Antibody Fv variants against N(4)-acetylcytidine amidohydrolase

The surface covered by the binder, an antibody Fv, ran from an acidic loop across exposed aromatic side chains to a helix of bacterial N(4)-acetylcytidine amidohydrolase. All structures and outcomes here came from a structure prediction model, and none was measured in an assay.

Target sequence: MSQSEITFFQRFEADILLGKKTITIRDESEKDYVPNSVVQVSTYEEGRWFCELKIQSVNAIKFSELSDFHATQENMTLSELKDIIQDIYPNIEKLYVISYEFIG

Starting design: VH: EVQLVESGGGLVQPGGSLRLSCAASGFTFRRNFMNWVRQAPGKGLEWVGEIEPRVMGGTTHYAESVKGRFTISRDDSKNSLYLQMNSLKTEDTAVYYCARLELEKENHKMKYLGFDPWGQGTTVTVSS VL: DIVMTQTPLSLSVTPGQPASISCKSSQSLVNGYGNTQLNWVLQKPGQSPQRLIYEASSRASGVPDRFSGSGSGTDFTLKISRVEAEDVGVYYCMQSLELYTFGQGTKLEIK

Folding the sequences together gives this model.
């Protein structure tokens, strides 16, 4: 069953609206986004809708394959990104990179 | 046991500075919004400020009465919250509490469970 | 700024009788998830504040079931079905929608 909604931390809202943040990294529970579908975007903290995104791709990646590209998308160092991902998803090995485009 | 312990209160003259500390234990400190709340003698509770988890931006927010004079920081490696108070005024005299904003995720919704725990407080007296 | 107004400011209750405290906000406290950001806090004499109710009606762990919260939008009520001596203290409502604002407090006493 495809997902039609997604949330982001409020700190990412500006970068998403500016097109600077074009990926998100999730676990298996959020892997079912469909390429070319449109999703409704809200803040995680308050549930406040702020835009729509068009999903471009969903690709599996190993935790060990996280790189400076992923870290730059999250506005942090690679070390910080890995620490935060382990905090959110303890002992995770497999992640999903969801690529998207801001559309309105 | 989930616990918060404040320290660093004392007597200070107007215009002076103090730094309060809040030591946390029994929960994952880095994942929580942390708050300072004060209570002047014989008065009600007044929110002072909040600091976000680093993953959410680590942004601070302040009550208008203290903005520009007080600075909240955190050290997640030490499970510690801090309040730097500068340019103190007599109206800053209060017991200062730290408090955790408890969060829960339920069915893809964030739930805010209010402030729990509260520390036992540390007393700041601003007097000439 | 959201203004929180409590009534009454003082309440004297015979043990075993009900008590009711009103809290009104200057605007709706419902967030984007549809949850109401209204909290009740008790401060017993000589103690730190403690959580009673969150999301208008949810009782915190360890809070006796004689405490109940209700209301929606801007009008909220805390009820104690049968007041006991240990319930003495000051009750605050607090909004948590836009940062935090406490009501003035309601002092509950036993007569």
């Amino acid at each position: 069953m495809s997902q039609s909604e997604i949330t982001f931390f409020q700190r990412f809202e500006a970068d998403i609206l500016l097109g600077k943040k074009t990926i998100t990294i999730r676990d298996e529970s959020e892997k079912d986004y469909v390429p070319n579908s449109v999703v409704q975007v809200s803040t995680y903290e308050e549930g406040r809708w702020f835009c729509e995104l068009k999903i471009q791709s969903v690709n599996a990646i190993k935790f060990s394959e996280l790189s400076d590209f992923h870290a730059t998308q999250e506005n942090m160092t690679l070390s910080e990104l890995k620490d935060i991902i382990q905090d959110i998803y303890p002992n995770i090995e497999k992640l999903y990179v969801i690529s998207y485009e801001f559309i309105g | 046991e989930v616990q918060l312990v404040e320290s660093g209160g004392g007597l200070v003259q107007p215009g002076g500075s103090l730094r309060l500390s809040c030591a946390a234990s029994g929960f994952t400190f880095r994942r929580n919004f942390m708050n300072w709340v004060r209570q002047a003698p014989g008065k009600g509770l007044e929110w002072v400020g909040e600091i976000e988890p680093r993953v959410m931006g680590g942004t601070t927010h302040y009550a208008e009465s203290v903005k520009g004079r007080f600075t909240i920081s955190r050290d997640d490696s030490k499970n510690s919250l801090y309040l730097q108070m500068n340019s103190l005024k007599t109206e800053d005299t209060a017991v200062y509490y730290c408090a955790r904003l408890e969060l829960e995720k339920e069915n893809h919704k964030m739930k805010y469970l209010g402030f729990d725990p509260w520390g036992q407080g540390t007393t700041v007296t601003v007097s000439s | 700024d959201i203004v929180m107004t409590q009534t009454p400011l003082s309440l004297s209750v015979t043990p075993g009788q009900p008590a009711s405290i009103s809290c009104k906000s200057s605007q709706s406290l419902v967030n984007g998830y549809g949850n109401t950001q209204l909290n009740w806090v008790l401060q017993k004499p000589g103690q730190s504040p403690q959580r009673l109710i969150y999301e208008a009606s949810s009782r915190a762990s360890g809070v006796p079931d004689r405490f109940s919260g209700s209301g929606s939008g801007t009008d909220f009520t805390l009820k104690i079905s049968r007041v006991e001596a240990e319930d003495v203290g000051v009750y605050y409502c607090m909004q948590s929608l836009e940062l935090y604002t406490f009501g003035q407090g309601t002092k509950l006493e036993i007569k």

Binder residues are marked HC for the heavy chain or LC for the light chain, and unmarked residues belong to the target. Numbering is sequential along each chain and follows no antibody scheme. Each design was made from, and compared with, the best one up to that point, called the working design.

The first mutation was LC Tyr33 to Ala, in CDR-L1. The tyrosine lay against Tyr44, Glu46 and Gly47 of the acidic loop, hydrogen-bonded to the Tyr44 backbone and paired its own backbone with that of Glu46. The variant scored far below the starting design and could not be placed reliably on the target. A methyl group probably could not replace the broad surface the ring had offered the loop.

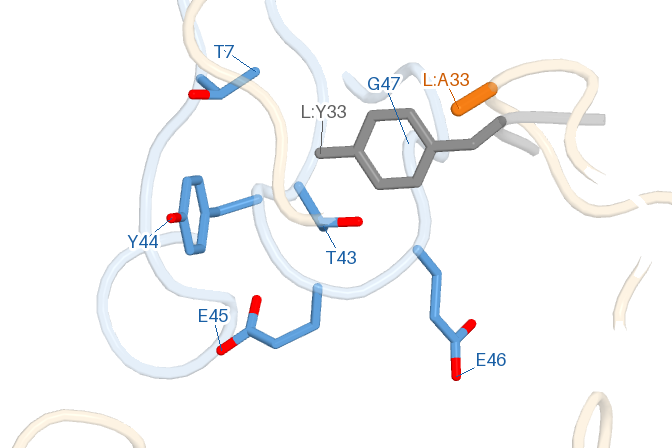
LC Tyr33 to Ala, with the old side chain in gray, the new one in orange, and target residues including Tyr44, Glu46 and Gly47 in blue. Only one of the repeated predictions is pictured each time, with dashes for its possible hydrogen bonds; the text follows the consensus of the predictions, so the two can differ.

The next design combined HC Arg30 to Ala, HC Met110 to Trp and LC Gly32 to Gln. The arginine, in CDR-H1, formed a salt bridge with Asp87 on the helix; the methionine, in CDR-H3, rested on Tyr44; and the glycine shared a backbone hydrogen bond with Glu46. Predicted binding was greatly reduced, and no dependable complex emerged. Lost charge pairing or added bulk beside the loop could each have been responsible.

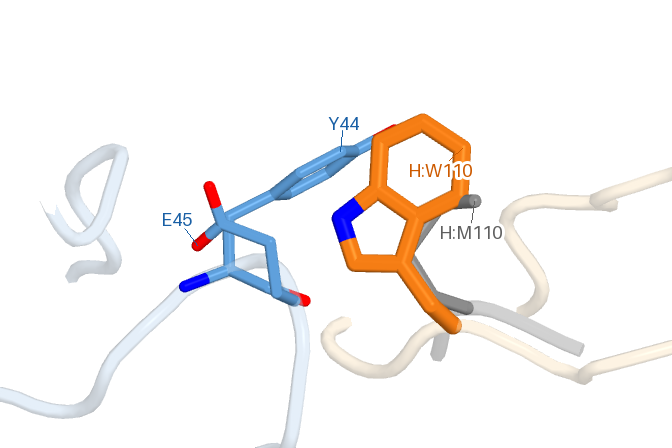
HC Met110 to Trp near Tyr44 and Glu45, with the variant overlaid on the earlier design's pose.

HC Lys105 to Arg changed a CDR-H3 residue that only grazed Tyr44. Predicted binding was essentially unchanged, so the starting design was kept. Arginine made the same marginal contact, which suggested that one long, positive side chain served about as well as the other.

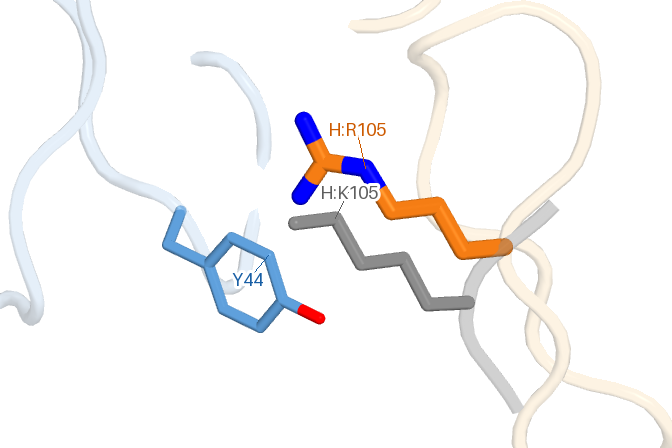
HC Lys105 to Arg beside target Tyr44.

In CDR-H1, HC Phe33 to Ile replaced a ring that brushed Glu45. This design scored about level with the working design and was not carried forward. Isoleucine found no lasting contact, while HC Val55 lost touch with Ile84 and HC Met56 with Tyr44. The ring apparently contributed little.

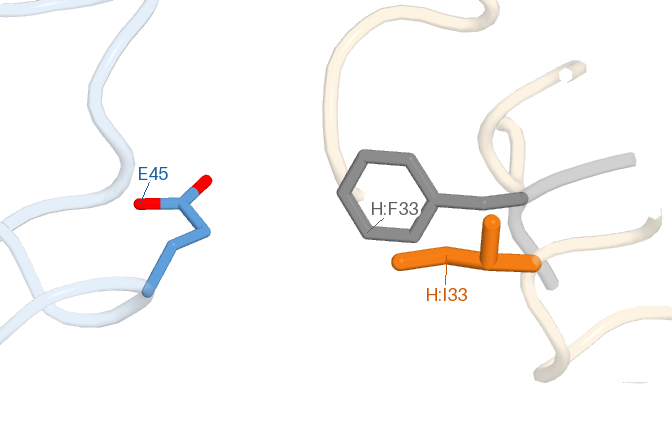
HC Phe33 to Ile, shown with target Glu45.

LC Gly32 to Ala added a methyl group where the binder's backbone hydrogen-bonded to that of Glu46. It came out behind in the prediction, and its position on the target was uncertain. Glycine allows close approaches and backbone angles that other residues tolerate poorly, and this part of CDR-L1 may have needed that freedom.

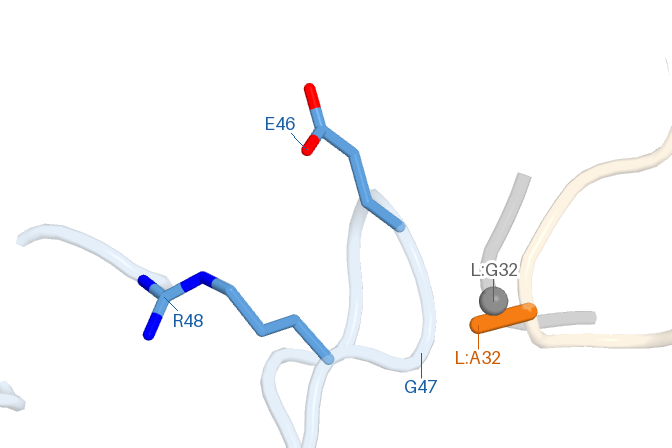
LC Gly32 to Ala next to Glu46, Gly47 and Arg48.

HC Tyr112 to Met, in CDR-H3, replaced a side chain that leaned on Glu45 and hydrogen-bonded to its backbone. The result was a much poorer predicted binder, with no trustworthy bound arrangement. Methionine has neither a ring nor a hydroxyl, and the starting interface seemed to rely on one or both.

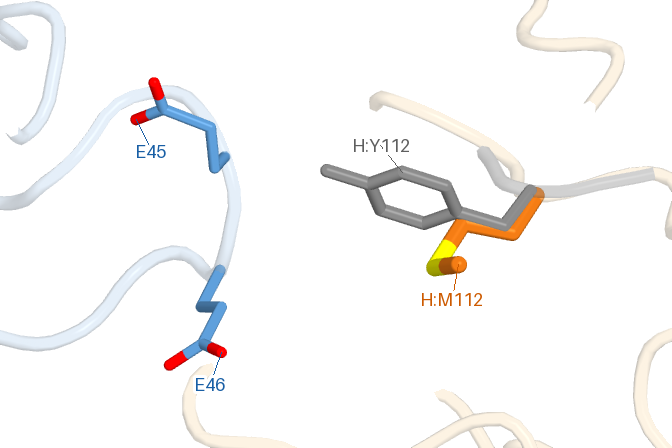
HC Tyr112 to Met near Glu45 and Glu46, superimposed on the earlier design's pose.

LC Tyr33 to Phe removed the hydroxyl that bonded to the Tyr44 backbone from the ring covering Tyr44, Glu46 and Gly47. The variant came out far ahead in the prediction and became the working design. Phenylalanine still covered those residues and also reached Thr7, although the position's hydrogen bonds were gone. In CDR-H3, HC His108 gained hydrogen bonds to Thr7 and Glu30, HC Met110 paired backbones with Tyr44, and HC Tyr112 drew away from Glu45. Together with the alanine result, this suggested that the ring was the useful part, and that without the hydroxyl the neighbouring loops could settle more favorably.

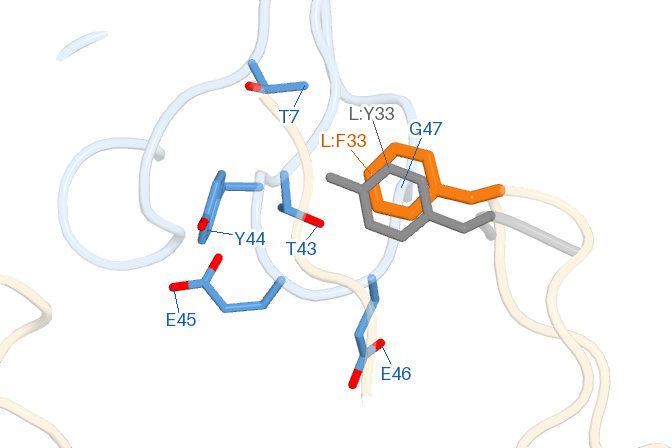
LC Tyr33 to Phe among Thr7, Tyr44, Glu46 and Gly47.

HC Val55 to Ile was then paired with HC Met110 to Asp. The valine, in CDR-H2, sat among Phe9, Ile84 and Ile88, its backbone bonded to Arg11. The methionine lay across Tyr44 and Glu45. This design scored far below the working design. Isoleucine kept the valine's contacts, while aspartate hydrogen-bonded to Tyr44 but left Glu45. HC Met56 also left Glu45, and HC His108 lost its bond to Glu30. A carboxylate beside the acidic loop was plausibly unfavorable, though neither mutation was tested alone.

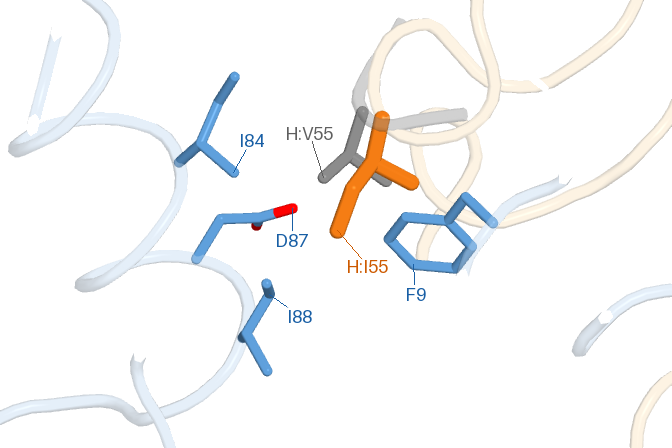
HC Val55 to Ile facing Phe9, Ile84, Asp87 and Ile88.

Another design joined HC Val55 to Ile with HC Met110 to Leu and LC Ser58 to Thr. The valine and methionine had the contacts just described, and the serine, in CDR-L2, had no regular partner. The set was predicted to weaken binding sharply. Isoleucine kept Phe9 and Arg11 but met Asp87 in place of Ile84 and Ile88. Leucine touched only Tyr44, without the backbone pairing, and threonine stayed off the target. HC Tyr112 returned to Glu45, and the bond from HC His108 to Glu30 was again lost. Since leucine is uncharged, repulsion could not explain both designs. The shared isoleucine, the loss of methionine's slender, flexible chain, or both may have been costly.

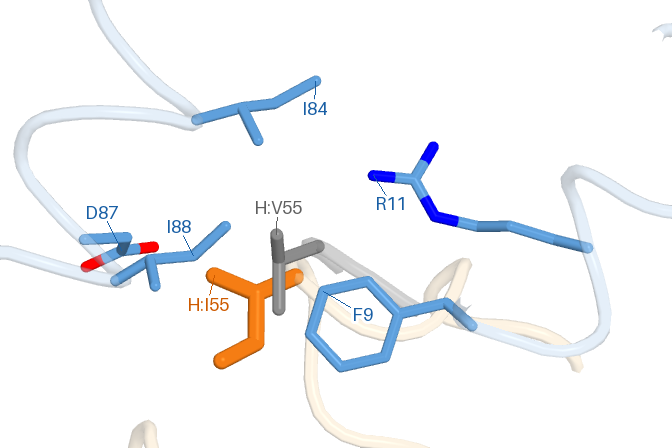
HC Val55 to Ile with Phe9, Arg11, Ile84, Asp87 and Ile88.

HC His108 to Gly and HC Lys109 to Arg altered neighbours in CDR-H3. The histidine lay against Glu30, hydrogen-bonded to it and held Thr7 through its backbone, while the lysine scarcely reached Tyr44. Predicted binding was reduced. Glycine kept only the Thr7 bond, the new arginine formed a salt bridge with Glu5, and HC Arg31 came against Pro90. Those gains may not have offset the missing Glu30 contact or a floppier loop.

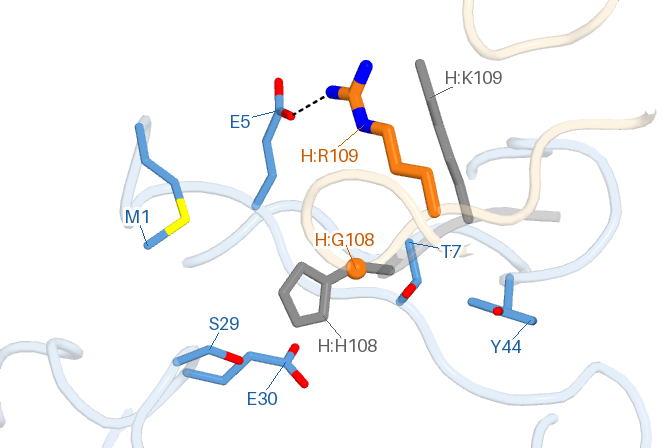
HC His108 to Gly and HC Lys109 to Arg near Glu5, Thr7, Glu30 and Tyr44.

HC Arg31 to Gly, HC Val55 to Lys and HC His108 to Phe were made together. The arginine hydrogen-bonded to the backbones of Asp87 and Ile88, the valine occupied the patch around Phe9, and the histidine engaged Thr7 and Glu30. The combination came out behind in the prediction. Glycine hardly reached Asp87, lysine kept the valine's contacts and added a salt bridge to Asp87, and phenylalanine retained the Thr7 bond but only rested on Glu30. The lost hydrogen bonds possibly outweighed the new charge pair.

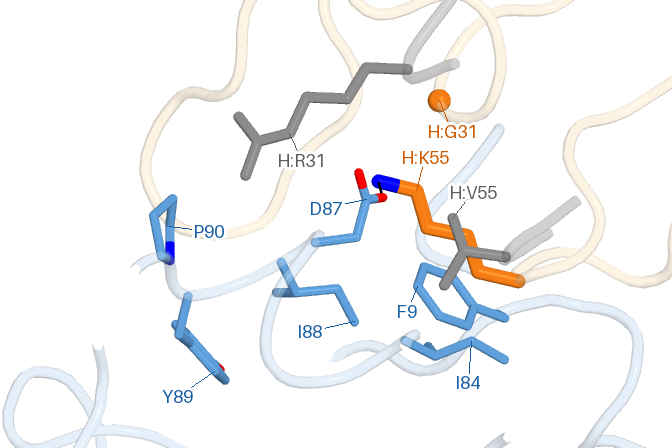
HC Val55 to Lys and HC Arg31 to Gly beside Phe9, Ile84, Asp87 and Ile88.

The following design carried HC Gly58 to Leu in CDR-H2, with HC Glu104 to Ile and HC Tyr112 to Met in CDR-H3. Neither the glycine nor the glutamate had a stable contact, and the tyrosine by now only skimmed Glu45. The variant scored above the working design and replaced it. None of the new residues held the target steadily. HC Lys105 settled onto Tyr44, whereas HC Met56 left Glu45 and HC His108 lost its Glu30 bond, so the contacts did not readily explain the gain. HC Tyr112 to Met, so damaging earlier, was perhaps tolerated because the tyrosine had already largely disengaged.

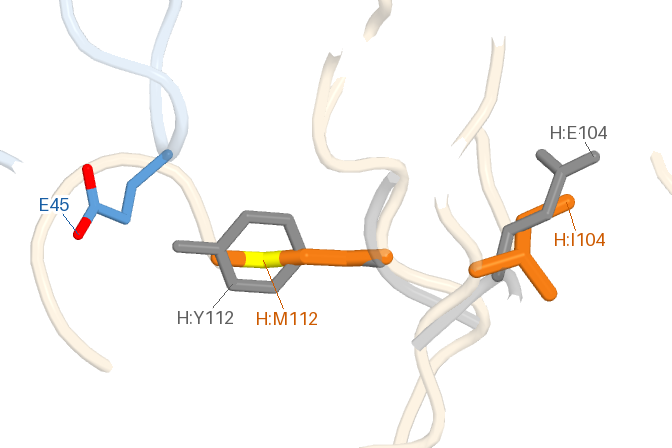
HC Tyr112 to Met and HC Glu104 to Ile, shown with Glu45.

HC Arg30 to Gln and LC Gly32 to Arg changed the residues that made the Asp87 salt bridge and the Glu46 backbone bond, respectively. This was a far poorer predicted binder, and its placement was unresolved. Glutamine cannot form the charge pair, and arginine may have been a poor fit at the glycine position despite the nearby acids. Their effects could not be separated.

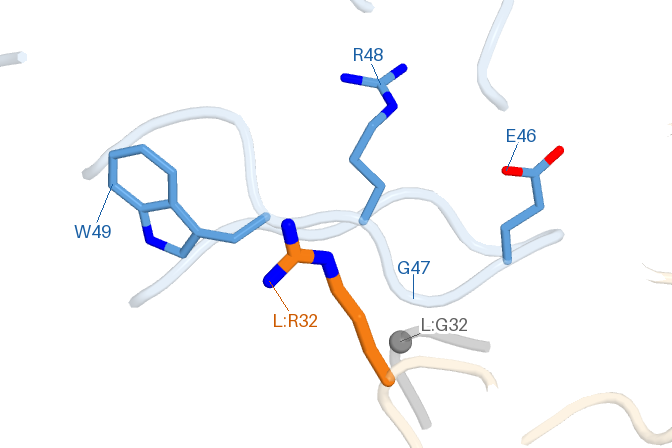
LC Gly32 to Arg near Glu46, Gly47, Arg48 and Trp49, overlaid on the earlier design's pose.

HC Leu103 to Thr came with HC Lys105 to Glu, both in CDR-H3. The leucine had no persistent contact, and the lysine lay on Tyr44. Predicted binding was improved, and both mutations entered the working design. Threonine remained clear of the target, while glutamate kept the Tyr44 contact and added a hydrogen bond to it. A carboxylate is a good acceptor for a tyrosine hydroxyl, which offered a likely reason, although threonine could have helped indirectly.

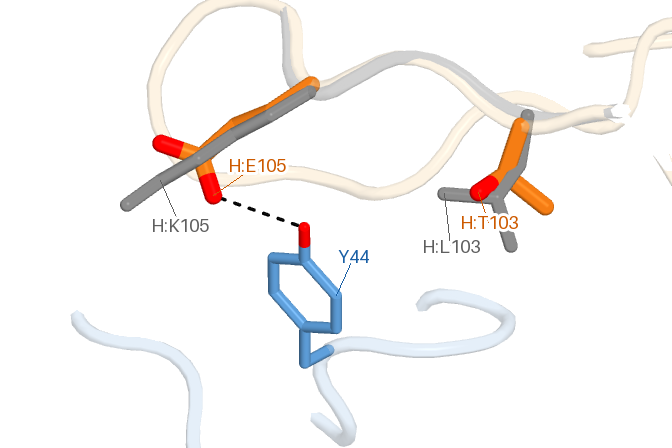
HC Lys105 to Glu and HC Leu103 to Thr, shown with Tyr44.

LC Phe33 to Tyr put the hydroxyl back on the ring touching Thr7, Tyr44, Glu46 and Gly47. It was predicted to weaken binding and was not kept. Tyrosine hydrogen-bonded to the backbones of Thr43 and Tyr44 but no longer reached Thr7. LC Asn31 lost Glu46, and HC Met56 regained Glu45. The hydroxyl's bonds apparently did not repay the cost of shedding water or shifting the ring.

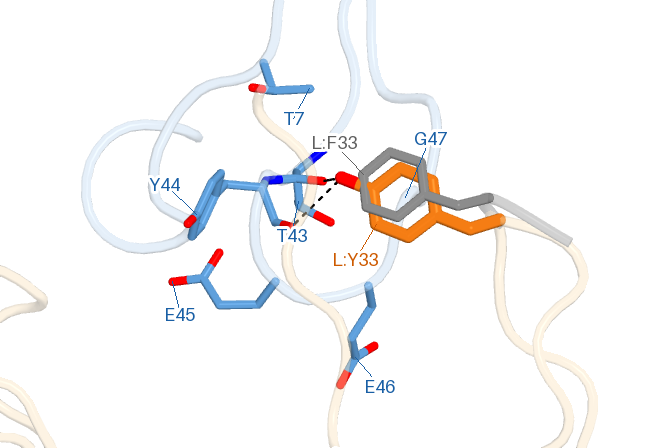
LC Phe33 to Tyr among Thr7, Thr43, Tyr44, Glu46 and Gly47.

The best design of the series carried LC Tyr33 to Phe, HC Gly58 to Leu, HC Leu103 to Thr, HC Glu104 to Ile, HC Lys105 to Glu and HC Tyr112 to Met. It scored far above the start, with a confidently modelled interface.

Final design: VH: EVQLVESGGGLVQPGGSLRLSCAASGFTFRRNFMNWVRQAPGKGLEWVGEIEPRVMGLTTHYAESVKGRFTISRDDSKNSLYLQMNSLKTEDTAVYYCARLETIEENHKMKMLGFDPWGQGTTVTVSS VL: DIVMTQTPLSLSVTPGQPASISCKSSQSLVNGFGNTQLNWVLQKPGQSPQRLIYEASSRASGVPDRFSGSGSGTDFTLKISRVEAEDVGVYYCMQSLELYTFGQGTKLEIK

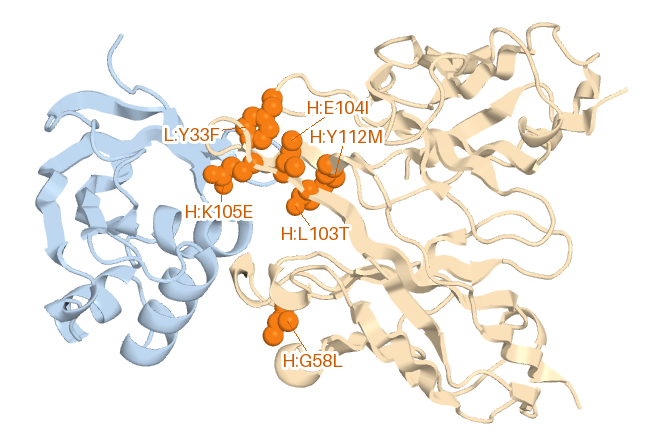
The final complex, with the target in pale blue, the binder in pale orange and side chains that differ from the start as orange spheres.

At the target's acidic loop, the predictions favored an aromatic ring without a hydroxyl at LC position 33 and glycine at LC position 32, both supported by single mutations. Around Tyr44 they favored flexible, nonpolar HC Met110 and a hydrogen-bond acceptor in HC Glu105. Toward the helix they favored HC Arg30 and HC Arg31 at Asp87, with compact HC Val55 against Phe9 and Ile88, and beside Thr7 and Glu30 they favored polar HC His108. These heavy-chain preferences rested on combined mutations and were less certain. HC Met56 on Phe9 and Tyr44, LC Asn31 on Glu46, and salt bridges from HC Arg54 to Asp83 and HC Lys109 to Glu5 rounded out the modelled interface.

The predictions argued against removing the ring at LC position 33, adding a side chain at LC position 32, or replacing HC Tyr112 while it still held Glu45. They favored a close fit to the loop, and an extra hydrogen bond or salt bridge did not guarantee a better predicted binder.